# Editing a minibinder against a Methanobacterium OB-fold protein

Our target was a nucleic acid binding OB-fold protein of the tRNA/helicase type, from Methanobacterium.

Target sequence: MVRRIQNNKNQGWEEVKDPEDSIWRPEAIGDEISGIYLCKETDVGIYHSNKYTLETDNGEVDVFGSAVLDKKFDDIPIGYEVKIIYQGEKPSKPPKKPFKLFQVFKRSVNPD

Starting minibinder: MSLKERKTLLRILYRYIRANKGTGNGATRAVYRLYQQLIQYVHYQQRRQEELELEEQYYYYYQ

Predicted starting complex, target first:
């Protein structure tokens, strides 16, 4: 006897939500994220950082700003497609911390 | 329009455009036009807010 457990798919199961504020955390050179630039929030968290929200194929992802990313995002209109590629860290002269490098691309949305 | 509403509308319009990219249908072109209008509206609202903030500074300096 083949049983369809259709009511168990939705009623016997609890959805385990992904973290709602999924944060992009690149680890390896070449790690990338792309999506539509939805909004910028300023003065976020205890470090008073900018936070950029992208709509990706897998949902919303937040990207925290930095000196490098903030300058690049200043030139990107909301509603544009954005791609960010992690390029590793560049050492700084002590006592400054190493900083992350990024390559950033933008383009307008195209229906064709 | 609230930030949440703006994000939702941008997301919906973009997802439709992406799903129908290259089809050449008239609905996709209409949605693309709305998307561009929404972007222009967002830019207008940002500039308007900046203008209002400058006007408040003017009033404070001339009291």
């Amino acid at each position: 006897m083949v049983r369809r457990i259709q009511n168990n798919k939705n009623q016997g199961w609890e959805e385990v939500k992904d973290p709602e504020d999924s944060i992009w955390r690149p680890e390896a050179i070449g790690d990338e994220i792309s999506g539509i630039y939805l909004c910028k929030e300023t003065d976020v968290g205890i470090y008073h950082s900018n936070k950029y929200t992208l709509e990706t194929d897998n949902g919303e992802v937040d990207v925290f700003g930095s000196a490098v990313l903030d300058k690049k995002f200043d030139d990107i209109p909301i509603g544009y497609e954005v791609k960010i590629i992690y390029q590793g860290e560049k050492p700084s002269k002590p006592p400054k911390k190493p900083f992350k490098l990024f390559q950033v691309f933008k383009r307008s949305v195209n229906p064709d | 329009m609230s930030l949440k509403e703006r994000k939702t509308l941008l997301r919906i319009l973009y997802r439709y455009i992406r799903a129908n990219k290259g089809t050449g249908n008239g609905a996709t072109r209409a949605v693309y036009r709305l998307y561009q209008q929404l972007i222009q509206y967002v830019h207008y609202q940002q500039r308007r807010q900046e203008e209002l903030e400058l006007e408040e500074q003017y009033y404070y300096y001339y009291q």

Every structure and outcome you will see was computed, from predictions of the binding interface, and none was measured.

## 1. Arginine 6 to lysine

With the edit of arginine 6 to lysine, the predicted interface was likely worse than that of the current lead, our starting binder. Arg6, on the binder's first helix, had only grazed the target's Leu38, Cys39 and Ile78, yet with lysine the binder could not be placed reliably. Both residues are positive, so charge alone apparently wasn't enough here. We kept arginine.

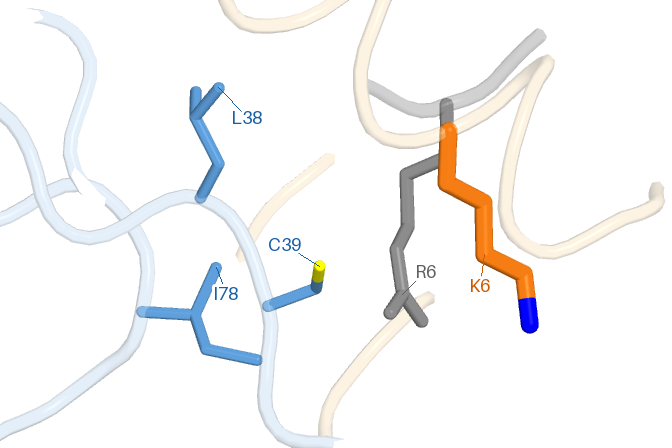
Arginine 6 (gray) to lysine (orange), with the target's Leu38, Cys39 and Ile78 in blue. In every panel, a dashed line is a polar contact in that particular model; the text follows the consensus of the predictions, so the two can differ.

## 2. Leucine 3 to lysine

The predicted outcome of changing leucine 3 to lysine was essentially no change in target engagement. Near the start of the first helix, Leu3 had rested against the target's Cys39, whereas lysine found no lasting partner. The binder also lost Arg11's salt bridge to target Glu55 and Tyr14's hydrogen bond to target Glu81. Those contacts seemed expendable, but the edit earned no place in the lead.

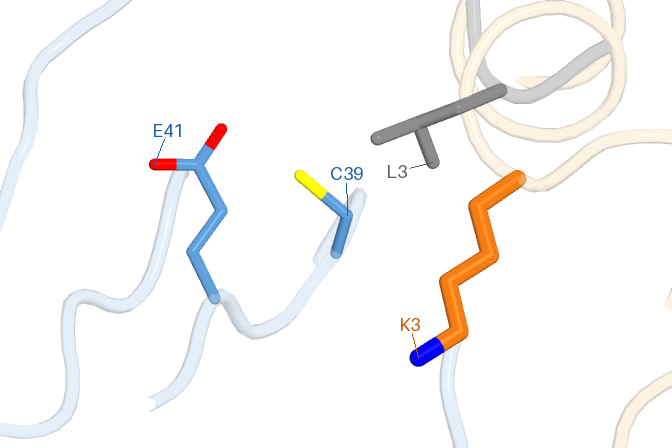
Leucine 3 to lysine, with the target's Cys39 and Glu41.

## 3. Valine 42 to alanine

When we changed valine 42 to alanine, predicted binding went up. We were now on the binder's second helix, where Val42 had only brushed the target's Ile78. Alanine settled against that residue. Why would a smaller side chain make more contact? Perhaps shedding the branch let the helix approach more closely. This design became the current lead.

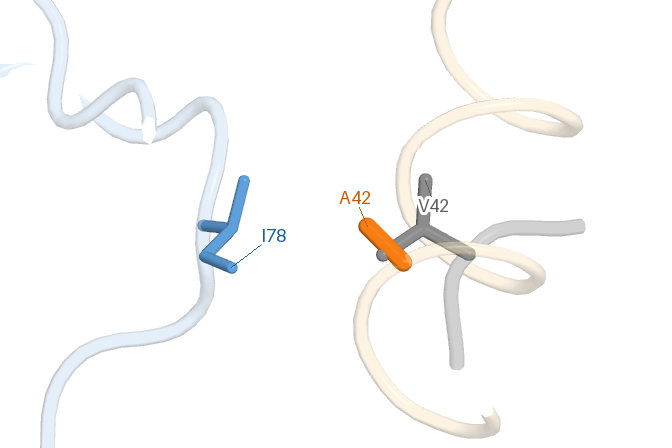
Valine 42 to alanine, with the target's Ile78.

## 4. Lysine 7 to phenylalanine

With lysine 7 changed to phenylalanine, modelled binding appeared greatly diminished. Lys7 had done two jobs from the first helix: it lay against the target's Leu38 and Cys39, and its charged tip paired with the target's Glu60. A rigid, uncharged ring cannot form that salt bridge, which may be why no convincing complex emerged. Lysine stayed.

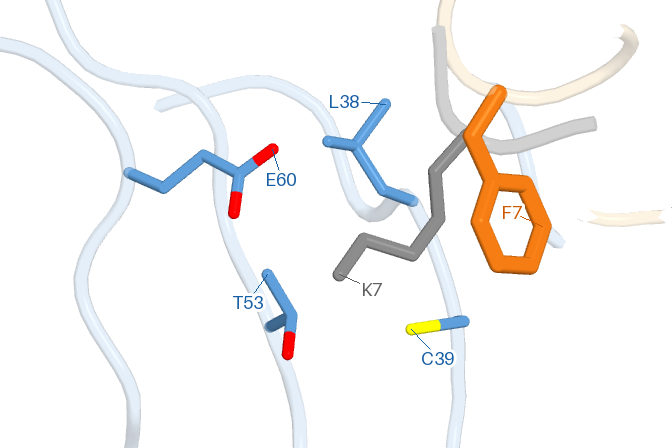
Lysine 7 to phenylalanine, with the target's Leu38, Cys39, Thr53 and Glu60.

## 5. Glutamate 53 to alanine

For glutamate 53 to alanine, the computed interface was likely better than the current lead's. Far along the second helix, Glu53 had just skimmed the target's Thr42, and alanine made no consistent contact at all. The contacts don't explain the gain, though removing a negative charge might suit such an acid-rich target. We carried Ala53 forward alongside Ala42.

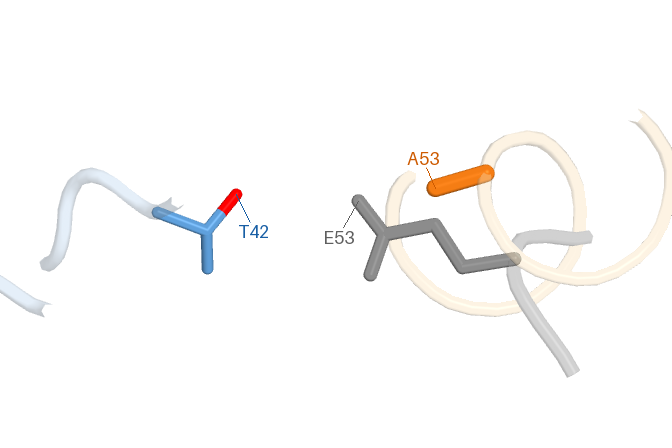
Glutamate 53 to alanine, with the target's Thr42.

## 6. Arginine 6 to leucine

Changing arginine 6 to leucine brought a large predicted loss in engagement. In the current lead, Arg6 lightly touched the target's Cys39 and Ile78. You might expect leucine to suit such nonpolar neighbours, but the binder no longer had a dependable position on the target. Hydrophobicity apparently could not replace what arginine offered, and we dropped the edit.

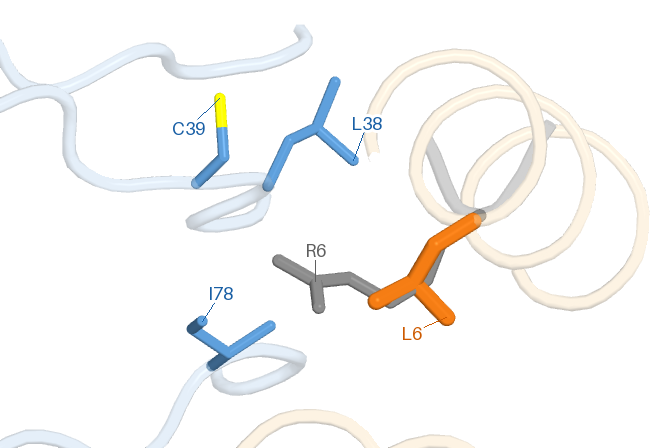
Arginine 6 to leucine, with the target's Leu38, Cys39 and Ile78.

## 7. Arginine 6 to alanine

When we trimmed arginine 6 to alanine, predicted binding went down sharply. Arginine's glancing contacts with the target's Cys39 and Ile78 gave way to another uncertain complex. Alanine is small and comfortable in helices, so crowding seems an unlikely cause. Arginine, which we kept, mattered more than its sparse contacts suggested.

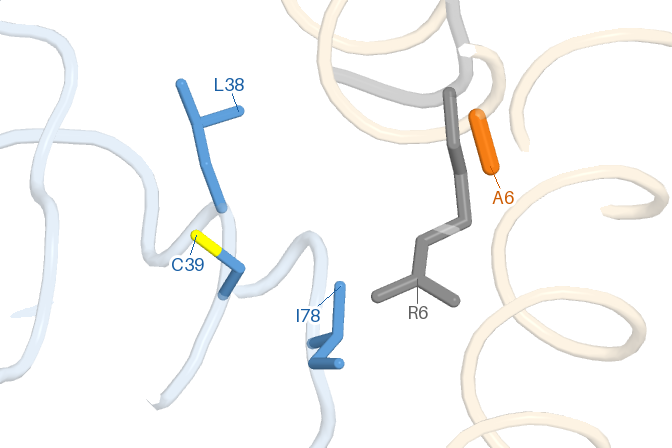
Arginine 6 to alanine, with the target's Leu38, Cys39 and Ile78.

## 8. Lysine 21 to threonine

In the presence of the edit of lysine 21 to threonine, computed binding appeared weaker. Lys21, in the loop between the helices, had leaned on the target's Asp112. Threonine touched both that residue and the target's Pro111, while binder Ile39 picked up target Ile78. So contacts were added, yet the design lost ground and was set aside. A positive charge near Asp112 may have helped even without a defined salt bridge.

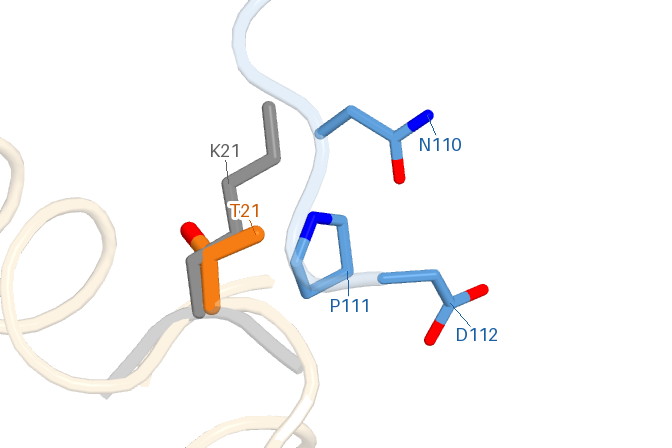
Lysine 21 to threonine, with the target's Asn110, Pro111 and Asp112.

## 9. Arginine 11 to tyrosine

With arginine 11 changed to tyrosine, the predicted interface was likely far worse than the current lead's. From the first helix, Arg11 had lain against the target's Glu55 and formed salt bridges with both that residue and the target's Glu60. With tyrosine, the binding arrangement became unreliable. A neutral ring presumably made a poor partner for two carboxylates, and arginine remained.

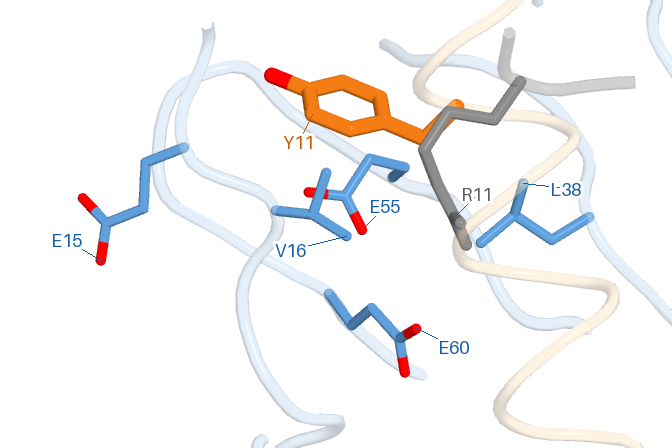
Arginine 11 to tyrosine, with target residues including Leu38, Glu55 and Glu60.

## 10. Lysine 7 to phenylalanine

The predicted outcome of lysine 7 to phenylalanine, now in the lead carrying Ala42 and Ala53, was a large loss. Lys7 had still spanned the target's Leu38 and Cys39 and paired with its Glu60, and the ring again left no trustworthy complex. The second-helix edits did not compensate, so we retained lysine.

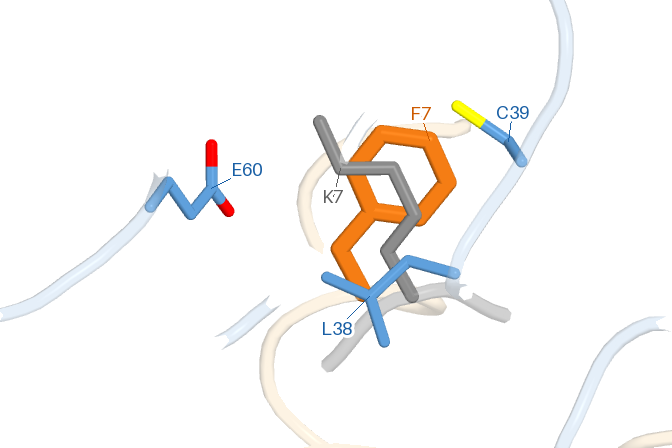
Lysine 7 to phenylalanine, with the target's Leu38, Cys39 and Glu60.

## 11. Glycine 22 to arginine

When glycine 22 was changed to arginine, modelled binding went down. The backbone of this loop residue had hydrogen-bonded to the backbone of the target's Pro111. Arginine preserved that bond and added contact with the target's Asp112, so the contacts don't account for the loss. Possibly the loop preferred a shape that glycine adopts more easily. We kept glycine.

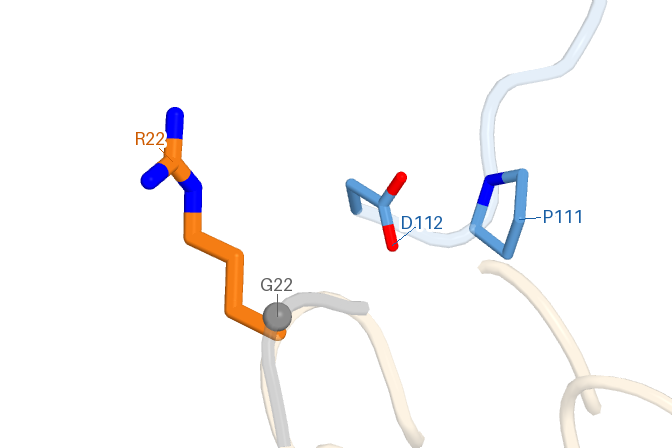
Glycine 22 to arginine, with the target's Pro111 and Asp112.

## 12. Isoleucine 17 to proline

With isoleucine 17 changed to proline, predicted binding appeared severely diminished. Late in the first helix, Ile17 had nestled against the target's Val109 and Pro111, a good hydrophobic match. The proline design found no well-defined placement and was discarded. Proline lacks the backbone hydrogen a helix relies on, so it probably disturbed both the helix and the packing.

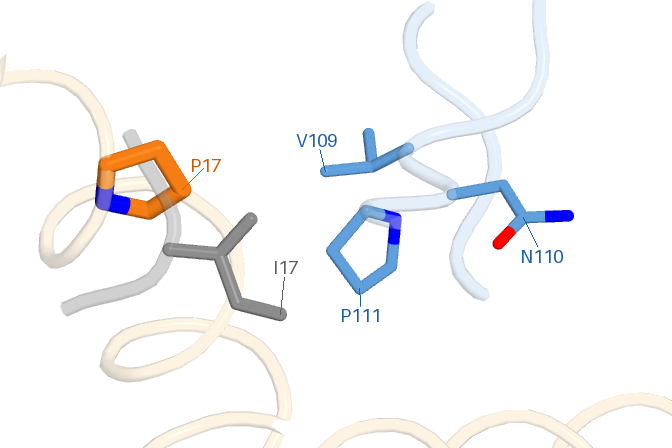
Isoleucine 17 to proline, with the target's Val109, Asn110 and Pro111.

## 13. Histidine 43 to asparagine

For histidine 43 to asparagine, the computed interface was likely far better than the current lead's. His43, on the second helix, had made no persistent contact. Asparagine fitted against the target's Pro77 and Ile78 and hydrogen-bonded to the backbone of that isoleucine. Its compact amide seemed to suit this target loop where the larger ring had not. This design became the current lead, with Ala42, Asn43 and Ala53.

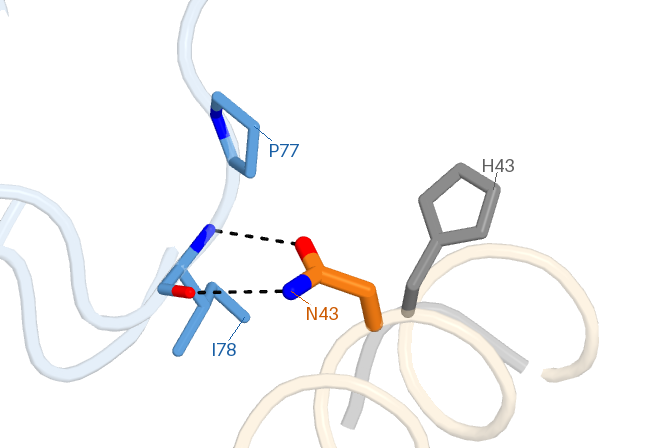
Histidine 43 to asparagine, with the target's Pro77 and Ile78.

## 14. Leucine 34 to alanine

Changing leucine 34 to alanine made no real difference to predicted engagement. Neither side chain at this second-helix position held a contact with the target, so the interface presumably had little to lose. The lead kept leucine.

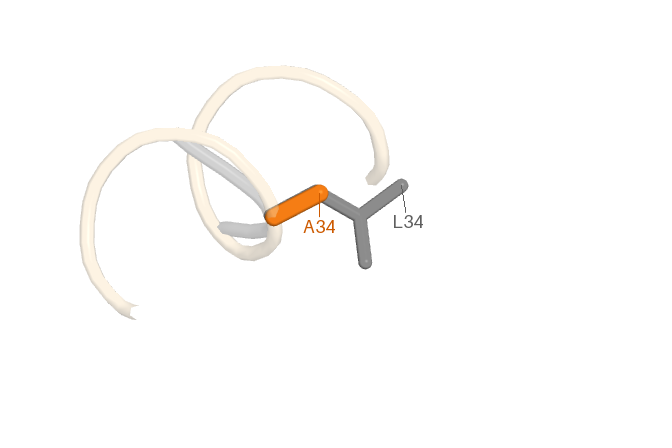
Leucine 34 to alanine, with no target residue close enough to be drawn.

## 15. Threonine 8 to aspartate

When we changed threonine 8 to aspartate, predicted binding stayed put. Neither residue engaged the target steadily from this spot on the first helix, although binder Arg11 gained packing against target Glu60. An extra negative charge seemed tolerable when it had no direct partner. We did not carry it forward.

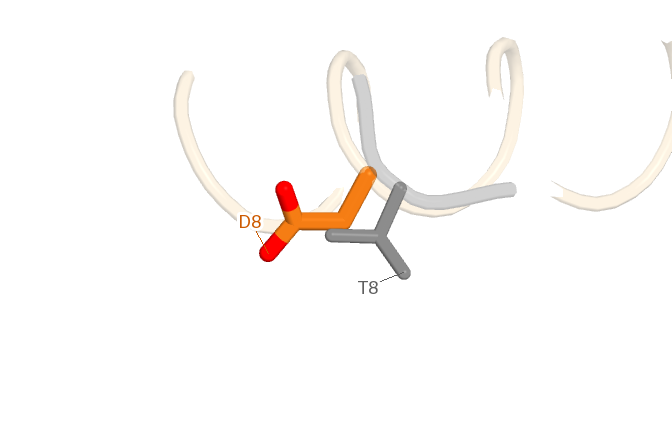
Threonine 8 to aspartate, with no target residue near enough to show.

## 16. Glutamate 50 to aspartate

In the presence of the edit of glutamate 50 to aspartate, modelled binding appeared unaffected. Glu50, on the second helix, had formed a salt bridge with the target's Lys40, and aspartate did the same despite being one carbon shorter. Either acid could evidently reach, and the lead retained glutamate.

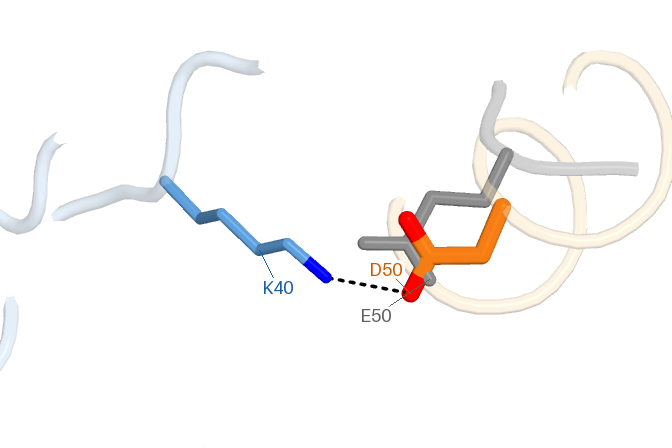
Glutamate 50 to aspartate, with the target's Lys40.

## 17. Arginine 15 to glutamine

With arginine 15 changed to glutamine, the predicted interface was likely about equal to the current lead's. This first-helix residue went from a salt bridge with the target's Glu55 to a faint touch. Since the binder's Arg11 also paired with Glu55, a second partner may have been redundant. Arg15 stayed in the lead.

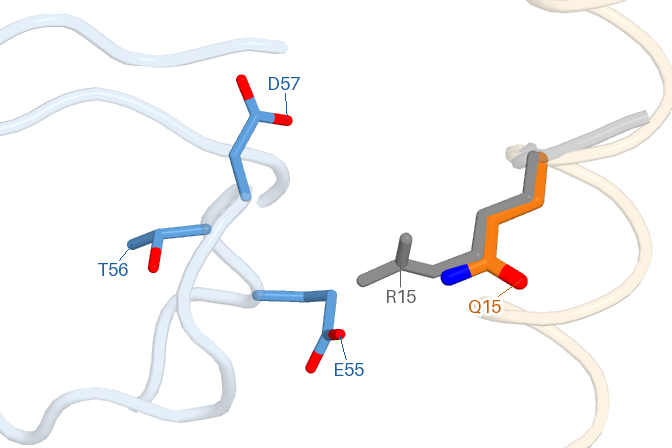
Arginine 15 to glutamine, with the target's Glu55, Thr56 and Asp57.

## 18. Tyrosine 32 to isoleucine

The predicted outcome of tyrosine 32 to isoleucine was little or no change in engagement. Tyr32, on the second helix, had rested on the target's Pro111. Isoleucine touched that residue and the target's Asp112, and the binder shifted. Its Leu3, Lys7 and Arg11 gained contacts with the target's Glu41, Thr53 and Leu38, respectively. Meanwhile Arg11 lost its packing and salt bridge with target Glu55, and binder Tyr14 lost its hydrogen bond to target Glu81. Gains and losses apparently balanced, and we kept tyrosine.

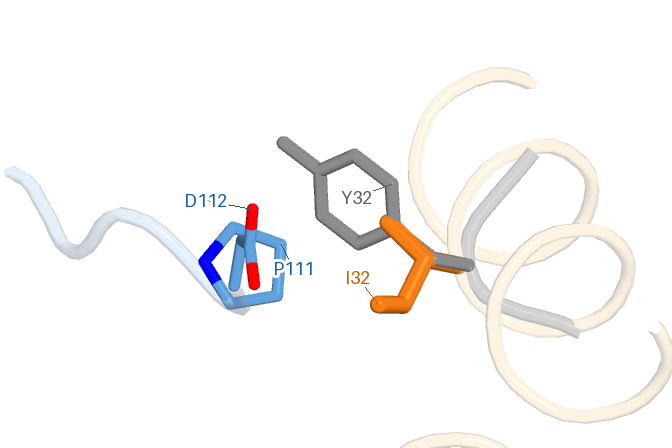
Tyrosine 32 to isoleucine, with the old binder laid onto the new pose and the target's Pro111 and Asp112 shown.

## 19. Arginine 6 to glutamine

When we changed arginine 6 to glutamine, predicted binding held about level. Arginine had skirted the target's Leu38, Cys39 and Ile78, whereas glutamine hydrogen-bonded to the backbone of that leucine. Binder Leu3 and Lys7 also gained contacts with target Glu41 and Glu60, respectively.

Remember that lysine, leucine and alanine had all lost ground here. Perhaps the position favored a long side chain with a flat, hydrogen-bonding tip, which arginine and glutamine share. But only glutamine was tested alongside Asn43, which may have made the binder more forgiving. The lead was unchanged.

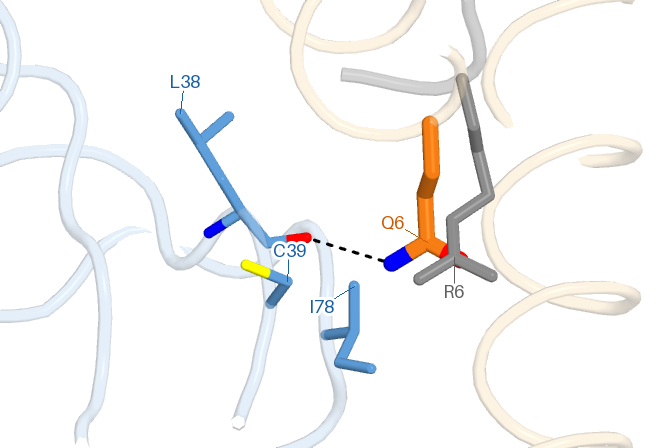
Arginine 6 to glutamine, with the target's Leu38, Cys39 and Ile78.

## What this target wants from a binder

The best design overall was design 13, predicted to be far better than the start, with a confidently modelled interface. It carried three edits: valine 42 to alanine, histidine 43 to asparagine and glutamate 53 to alanine.

Final minibinder: MSLKERKTLLRILYRYIRANKGTGNGATRAVYRLYQQLIQYANYQQRRQEELALEEQYYYYYQ

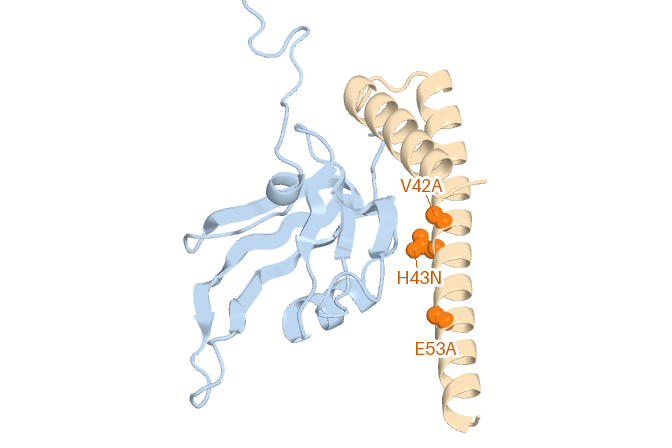
The final complex, with the target in pale blue, the binder in pale orange and the side chains that differ from the start as orange spheres.

So what did the predictions favor? On the first helix, they favored long, positive side chains: the binder's Lys7 and Arg11 met the target's Glu60, and Arg11 also reached its Glu55. Binder Arg18 paired with target Asp57, though we never edited it.

Hydrophobic and aromatic residues supplied the packing. The binder's Leu10 covered target Leu38, its Tyr14 met target Ile36, Glu81 and Val109, and its Tyr35 and Ile39 met target Gly79. These too went untested. Binder Ile17 sat against target Val109 and Pro111, and in the adjoining binder loop the predictions preferred Lys21 and Gly22.

On the second helix, they favored compact residues facing the target's Ile78: alanine at binder position 42 and, above all, asparagine at 43, bonding to the target backbone. Either acid served at binder position 50, opposite target Lys40, and alanine beat glutamate at 53. Binder positions 3, 8, 15, 32 and 34 each tolerated the one substitution tried.

Finally, the predictions argued against aromatic rings at binder positions 7 and 11, proline at 17, threonine at 21 and arginine at 22. At position 6, they favored arginine, tolerated glutamine, and disfavored lysine and especially leucine or alanine.